# Design review: a nanobody against an Aeromonas autoinducer binding domain-containing protein

The binder covers a mostly helical surface on an autoinducer binding domain-containing protein from Aeromonas, where aliphatic side chains lie among glutamates and other polar residues. It is a nanobody (VHH) of 115 residues. All structures and changes in binding described here are computed, and none is measured.

Target sequence, possibly a single domain of the protein: MTTTTLHFLNIADALTLITQFDTATDEHTIVTLLRTLSQQMGFDHFRLGFIFPSSIQRPEVRIFNGCPAQWVQTYDAQRFFAVDPVVRKGMTQSTPILWANLITECCEQQDTAGVEVMLQAHEAELRDGITFPWHGANGHAGLLSFITRTPRTEHQWLTTTPFLSWLSVHVFEAVARVCLSDIPPPRESTGAGSVPVGSGGQASQ

Starting nanobody: QLQLVESGGGLVQAGGSMRLSCAASRNARIPLGGWHRQAPGKQRELVAKIILSLITYADSVKGRFTISRDNTKNTVYLQMNSLKVEDTAVYYCAATDVEGLNKYWGQGTQVTVSS

Here is the predicted structure of the unmutated complex.
């Protein structure tokens, strides 16, 4: 099968996935559903990062991973989160990020660290992708990336973008529900505090 | 500094083929590169673009031109088939080197397609 643009979800399959995300209560279920969605859309990998400001010393980043373990190890060891141009751009916009357009922007902006992240991803067979940013009402943020080993044209990405943008809202609501259920219940109030410093660049291992 | 040298241009009959080469002066990692052309009295336009391994073509050349890369020779090629008089232009290769992210251009090579 060589025609990836023929991997569309029909509306019934999409509504089925939405219902499953809307009722998901654990990380394993969400990862399984994301893998199913990725396979149905012809993507080789996915990665979702959920960022929330519950930590005073560092932002909490919860990862729902669908990338190869070797790439995750490289990403973490080199602390790419701090310089990843997908993360930087995703923290400042809600529209989809085409990786090919982002690489061009990084080159124009002289972002050598960002270009290096994208080059190493490419060398690890994460050759193209699209990222859907999400910004919640309570300062939460998310980035959902779909990744291919075979490059796609901009047209091929854009034909699926309205559909994936719609689905991504349901994905992030499910992720938020799971991540917030893991937070201990509130204790006696100590008053208003500031949001932890260093959001986008502080999720290191 | 990176130097880009185009070769392979010249005169060709309409319907013919021609291959352009762009050799880099050193081994370089090129995240963004491609071929552009400028016809007399017109603005320089993109012909083919390489973004890592993704290749895109201008609509006017799609299906007729093919870009390829030989990393062992540090060279990028543009194979031009089914040439039309409208393809007459100076062809420039361009590359952004990962070191410093500076953009480099070749000096250009003339392609003339006669009817």
């Amino acid at each position: 099968m060589t025609t990836t643009t023929l991997h569309f979800l029909n509306i019934a399959d999409a509504l089925t996935l939405i219902t499953q995300f809307d009722t998901a209560t654990d990380e394993h279920t969400i990862v399984t559903l994301l893998r199913t969605l990725s396979q149905q859309m012809g993507f080789d990998h996915f990665r979702l990062g959920f960022i929330f400001p519950s930590s005073i010393q560092r932002p909490e980043v919860r990862i729902f991973n669908g990338c190869p373990a070797q790439w995750v190890q490289t990403y973490d060891a080199q602390r790419f989160f701090a310089v990843d141009p997908v993360v930087r751009k995703g923290m400042t916009q809600s529209t989809p990020i085409l990786w090919a357009n982002l690489i061009t922007e990084c080159c124009e902006q002289q972002d050598t660290a960002g270009v290096e992240v994208m080059l190493q991803a490419h060398e690890a067979e994460l050759r193209d992708g699209i990222t859907f940013p999400w910004h919640g009402a309570n300062g939460h943020a998310g980035l959902l990336s779909f990744i291919t080993r075979t490059p796609r044209t901009e047209h091929q990405w854009l034909t699926t973008t309205p559909f994936l943008s719609w689905l991504s809202v349901h994905v992030f609501e499910a992720v938020a529900r799971v991540c917030l259920s893991d937070i201990p219940p509130p204790r006696e109030s100590t008053g208003a505090g500031s949001v932890p410093v260093g959001s986008g660049g502080q999720a290191s291992q | 500094q990176l130097q880009l040298v185009e070769s392979g241009g010249g005169l060709v009959q309409a319907g013919g083929s021609m291959r352009l080469s762009c050799a880099a002066s050193r081994n370089a990692r090129i995240p963004l590169g491609g071929w552009h052309r400028q016809a007399p009295g017109k603005q320089r336009e993109l012909v083919a673009k390489i973004i890592l391994s993704l290749i895109t073509y201008a609509d006017s050349v799609k299906g007729r031109f093919t870009i390829s890369r030989d990393n062992t020779k540090n060279t990028v090629y543009l194979q031009m088939n089914s040439l039309k008089v409208e393809d007459t232009a100076v062809y420039y290769c361009a590359a952004t080197d990962v070191e410093g992210l500076n953009k480099y251009w070749g000096q250009g090579t003339q392609v003339t397609v006669s009817s």

Numbering runs sequentially along each chain and follows no antibody scheme. In the starting model, R29 of the binder's CDR1 forms salt bridges with target E116 and E123 and lies against L119, while binder P31 touches target V115. In CDR2, I51 and L52 meet target I103, L52 also reaches target H122, S53 hydrogen-bonds to that histidine, and L54 rests on target P151. In CDR3, V98 contacts target L119, and L101 sits among target C107, Q110, D111, T112 and V115, with a backbone hydrogen bond to Q110. Each variant is made from, and compared with, the best design so far, called the incumbent.

Variant 1. The predicted outcome of L54I+L101H for engagement of the target is a large loss. The edits branch the CDR2 side chain differently beside target P151 and put a polar ring where the CDR3 leucine meets target T112 and V115. The model no longer places the binder reliably, so there are no new contacts to read, and the loss cannot be assigned to either edit.

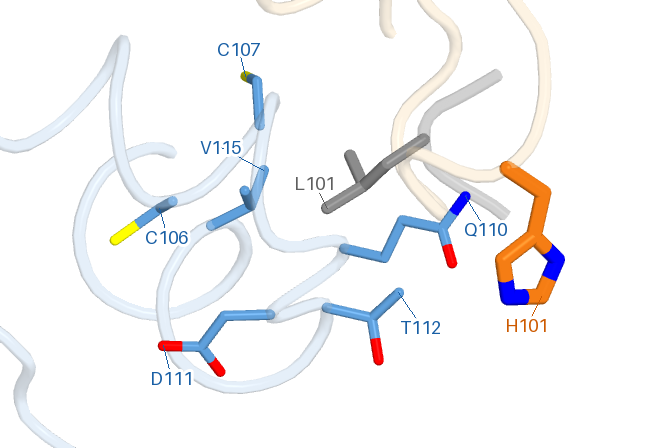
Binder edit L101H near target Q110, T112 and V115, with the old side chain gray, the new one orange and target residues blue. In every panel, a dashed line is a polar contact in that particular model; the text counts only contacts that most of the models share.

Variant 2. The computed outcome of L101T+N102L is a large loss of binding to the target. Both edits fall in CDR3, where N102 has no lasting contact and L101 covers the target from C107 to V115. No dependable pose emerges. A shorter, more polar side chain at 101 is a plausible cause, though the pair does not isolate it.

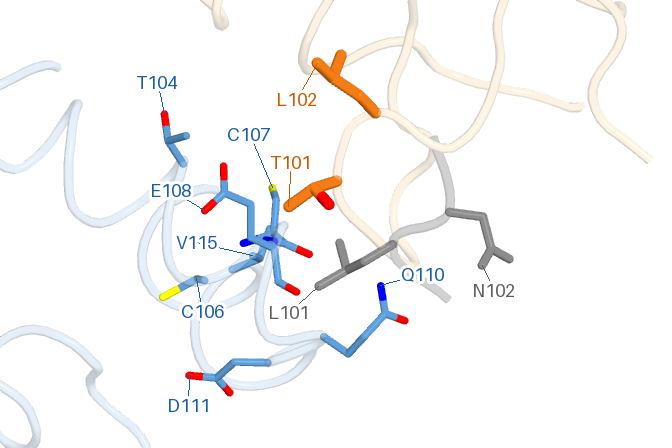
L101T+N102L laid onto the earlier design's pose, near target C107, Q110, D111 and V115.

Variant 3. Predicted affinity after I51L+D97T is improved, and both edits pass into the new incumbent. In CDR2, L51 keeps the contact with target I103 and extends to T104 and C107, which suggests that leucine's shape suits this helix. Position 97 in CDR3 has no steady contact before or after, but removing its charge could matter indirectly, so neither edit takes sole credit. Elsewhere, binder L52 gains target M118, binder S53 gains target P151 and binder V98 gains target E116, while binder L101 gives up target C107 and D111.

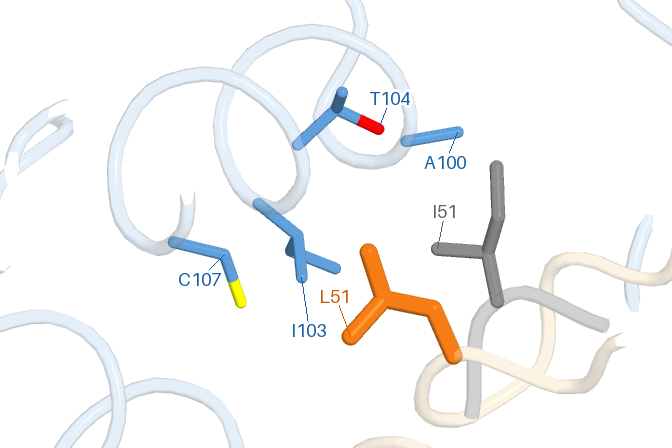
Binder edit I51L beside target A100, I103, T104 and C107.

Variant 4. With S53L installed, the nanobody is expected to be an inferior binder. In the incumbent, this CDR2 serine hydrogen-bonds to the backbone of target R127 and lies against P151. A leucine side chain cannot make that bond and needs more room. The binder adopts a different pose, in which L53 only grazes target Q110 and T112.

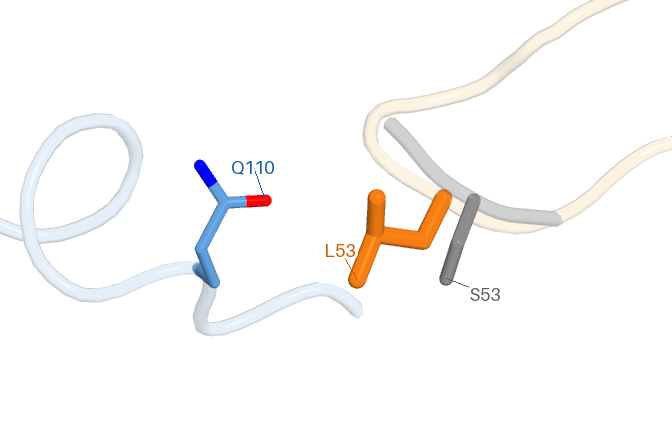
S53L near target Q110, with the old binder laid onto the new pose.

Variant 5. L101T is marked by the prediction as probably a far worse binder. The leucine's contacts with target Q110, T112 and V115 give way to a complex too uncertain to interpret. The edit stands alone here, so it suffices for a large loss without N102L. Threonine probably offers too little reach and nonpolar surface.

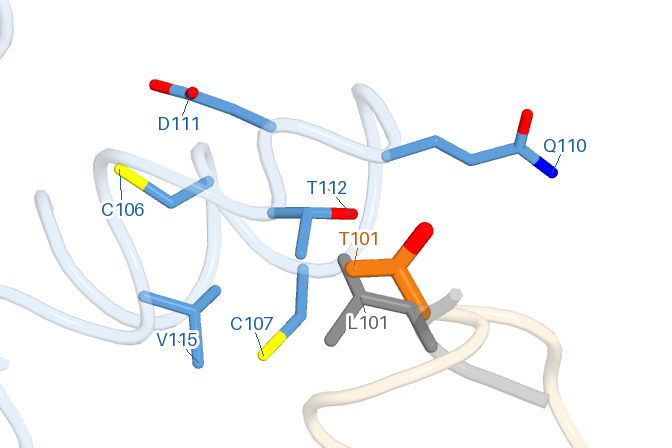
Binder edit L101T among target C107, Q110, T112 and V115.

Variant 6. If L51Y goes ahead, the incumbent is predicted to remain much the better binder. Binder L51 fits against target I103, T104 and C107, whereas the tyrosine variant has no reliable placement. A large, rigid ring may be more than the space beside this helix can hold.

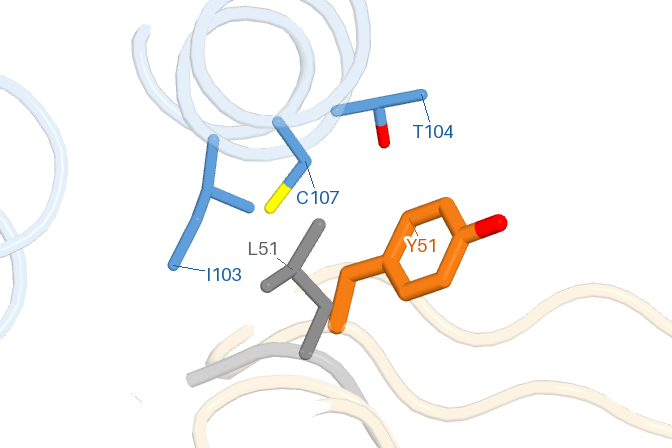
Binder edit L51Y beside target I103, T104 and C107.

Variant 7. The modelled outcome of L54R for engagement of the target is an improvement, and the edit is carried forward. In the incumbent, this CDR2 leucine lies against target A100. Arginine keeps that contact and adds a hydrogen bond to target N101. Its aliphatic stem can stand in for leucine while its tip reaches a polar partner, which may account for the gain.

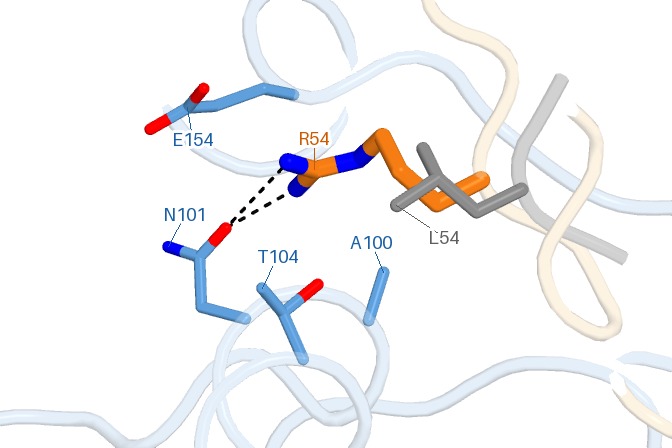
Binder edit L54R near target A100, N101, T104 and E154.

Variant 8. The predicted outcome of S53N is a large loss of binding to the target. Asparagine touches target H122 and P151 but lacks the serine's hydrogen bond to the backbone of target R127. Since both a polar and a nonpolar replacement lose that bond, the likely requirement is a small side chain with its hydroxyl at serine's distance.

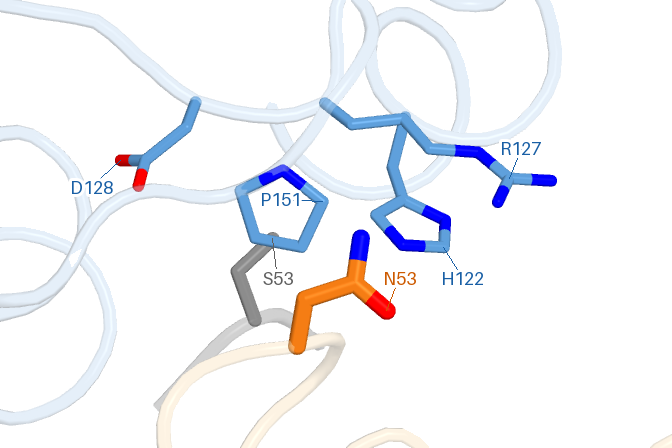
Binder edit S53N among target H122, R127, D128 and P151.

Variant 9. Computed affinity after L101Y is sharply reduced. The leucine rests on target Q110, T112 and V115, and with tyrosine there the model finds no convincing arrangement. Tyrosine has the reach that threonine lacks, so the site appears to select for shape as well as length.

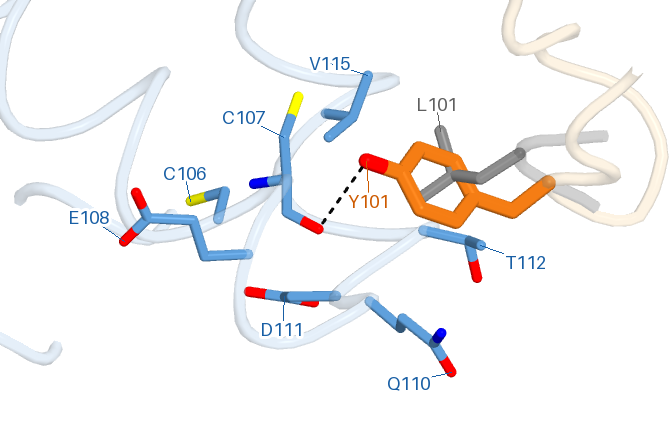
Binder edit L101Y near target C107, Q110, T112 and V115.

Variant 10. With R29Q+L51R installed, the nanobody is predicted to be a far inferior binder. Glutamine removes the CDR1 charge that pairs with target E116 and E123, and arginine brings a charge to the CDR2 position that now touches target I103 and T104. Either could be costly. With both changed and the pose unresolved, their effects cannot be separated.

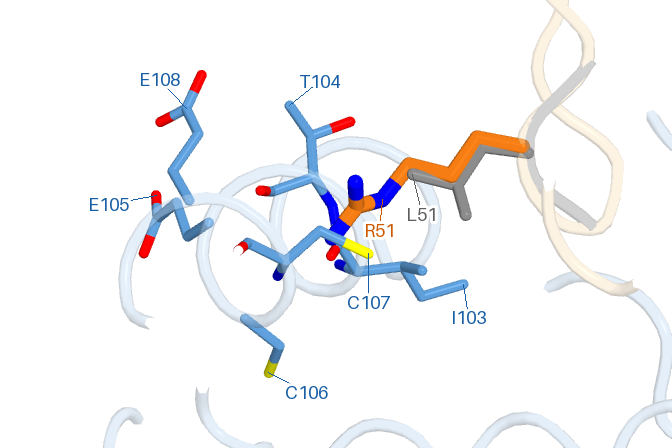
L51R laid onto the earlier design's pose, beside target I103, T104 and C107.

Variant 11. The computed verdict on L52G is probably a much worse binder. This CDR2 leucine sits among target I103, M118, L119 and H122, bridging two helical stretches. Glycine removes the whole side chain and may also loosen the loop. The model cannot settle on a position for the binder.

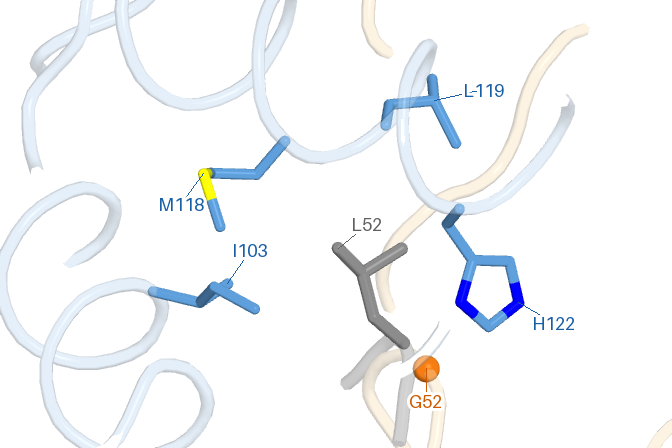
L52G laid onto the earlier design's pose, among target I103, M118, L119 and H122.

Variant 12. If L101H goes ahead, the incumbent is expected to stay the better binder by a wide margin. Histidine touches target Q110 and hydrogen-bonds to it, but drops the leucine's contacts with T112 and V115. Binder V98 also parts from target L119. The new polar bond apparently does not repay the lost packing.

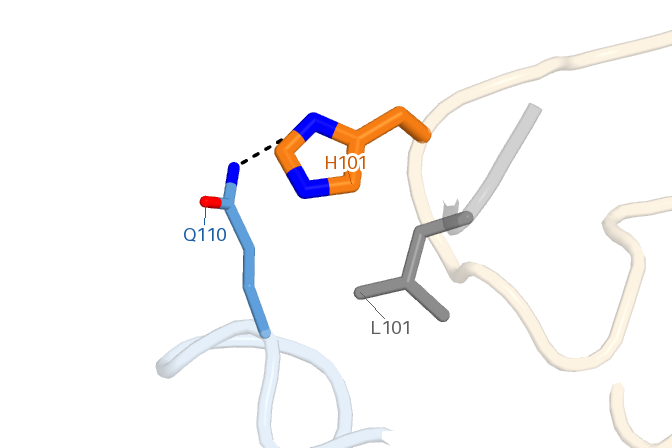
L101H beside target Q110, with the old binder laid onto the new pose.

Variant 13. The predicted outcome of L52I for engagement of the target is no real change, so the incumbent keeps L52. Isoleucine meets the same target residues, I103, M118, L119 and H122, and binder P31 picks up target L119. This site seems to accept either branching of an equally sized aliphatic side chain.

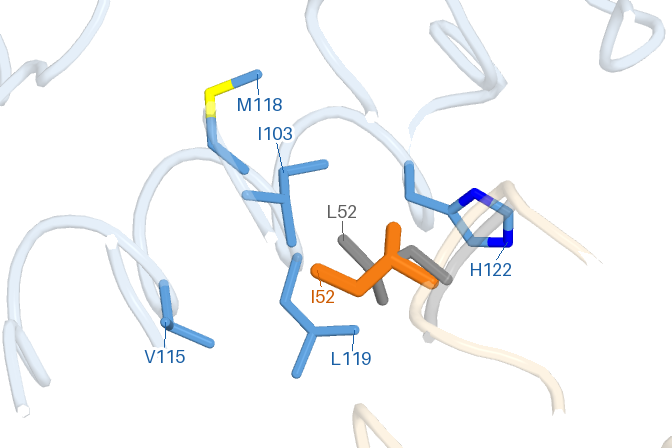
Binder edit L52I among target I103, V115, M118, L119 and H122.

Variant 14. The modelled outcome of L52T is a large loss of binding to the target. No trustworthy pose remains to show what becomes of the contacts around target M118 and L119. Threonine branches as isoleucine does but is smaller and carries a hydroxyl. Together with the glycine result, this points to nonpolar bulk as the need at position 52.

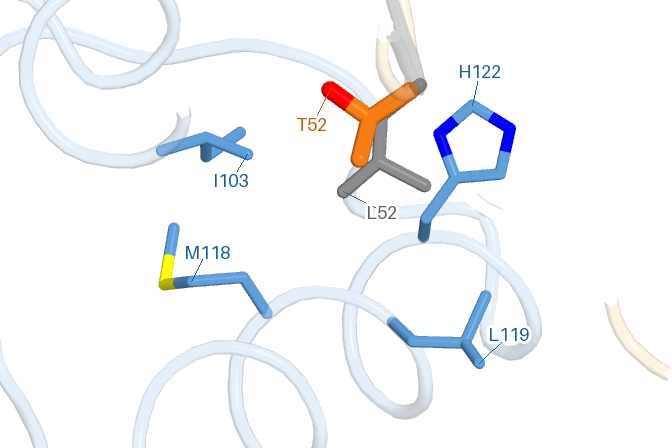
L52T laid onto the earlier design's pose, near target I103, M118, L119 and H122.

Variant 15. Predicted affinity after R29Y+L101I is greatly reduced. Tyrosine cannot form the arginine's salt bridges to target E116 and E123, and isoleucine reshapes the side chain facing target Q110, T112 and V115. The binder's placement is uncertain, and this pair does not show how much each edit costs.

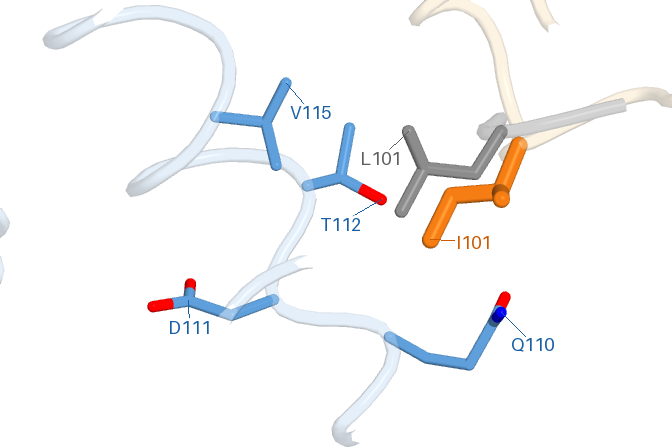
L101I laid onto the earlier design's pose, near target Q110, D111, T112 and V115.

Variant 16. With G33V installed, the nanobody is predicted to be a superior binder, and it becomes the incumbent. Neither glycine nor valine at this CDR1 position makes steady contact with the target, so contacts do not explain the gain. Valine might stiffen the backbone or support neighbouring loops, but that is conjecture.

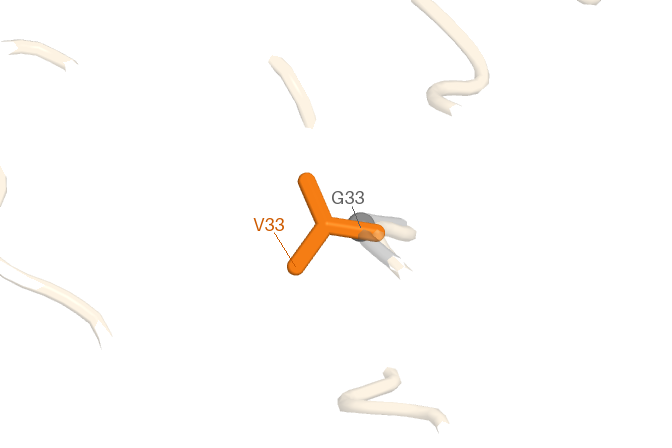
Binder edit G33V, with no target residue close enough to be drawn.

Variant 17. L101I alone reads in the prediction as probably a far worse binder. Isoleucine retains target Q110, T112 and V115 and adds C107, so the contacts give no evident reason for the loss. Branching next to the backbone may strain CDR3 or worsen the fit. A need for leucine's particular shape would agree with the threonine, tyrosine and histidine results too.

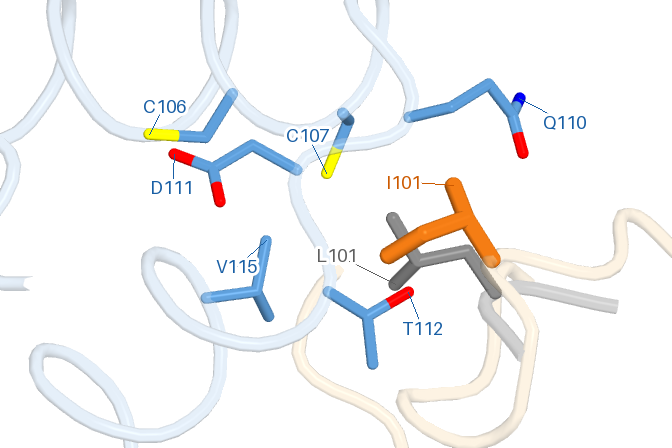
Binder edit L101I among target C107, Q110, T112 and V115.

The best design overall is variant 16, which carries G33V+I51L+L54R+D97T. It is predicted to bind far better than the start, and its modelled interface is moderately confident.

Final nanobody: QLQLVESGGGLVQAGGSMRLSCAASRNARIPLVGWHRQAPGKQRELVAKILLSRITYADSVKGRFTISRDNTKNTVYLQMNSLKVEDTAVYYCAATTVEGLNKYWGQGTQVTVSS

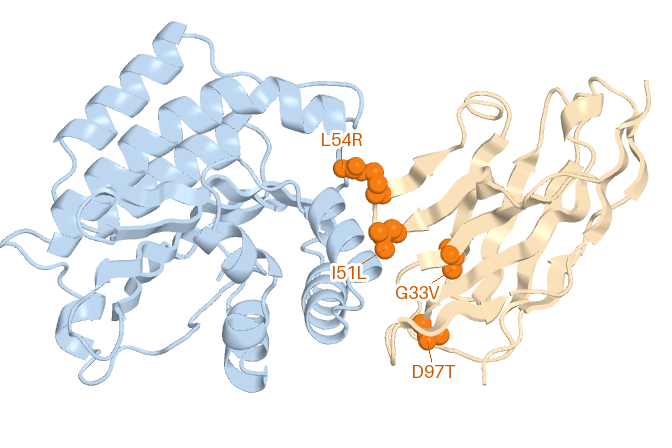
The whole final complex, with the target pale blue, the binder pale orange and side chains that differ from the start as orange spheres.

Against this target, the predictions favor aliphatic side chains at binder positions 51, 52 and 101. Position 52 takes leucine or isoleucine against target I103, M118, L119 and H122, and fares badly with glycine or threonine. Position 101 favors leucine against target Q110, T112 and V115 over every replacement tried, even isoleucine. Position 51 suits leucine beside target I103 and T104, although its gain comes jointly with D97T. Tyrosine there is disfavored, and arginine is suspect.

Around that core, the predictions favor serine at binder position 53, which in the final model hydrogen-bonds to target H122 and the backbone of R127, over the larger leucine or asparagine. Arginine is preferred to leucine at 54, though the final model shows only its contact with target A100 and no bond to N101. Binder R29 is worth keeping opposite target E116 and E123, with the caveat that it is replaced only alongside other edits. Binder P31 and V98, both untested, complete the cover over target V115 and L119, and away from the contact surface valine is favored over glycine at binder position 33.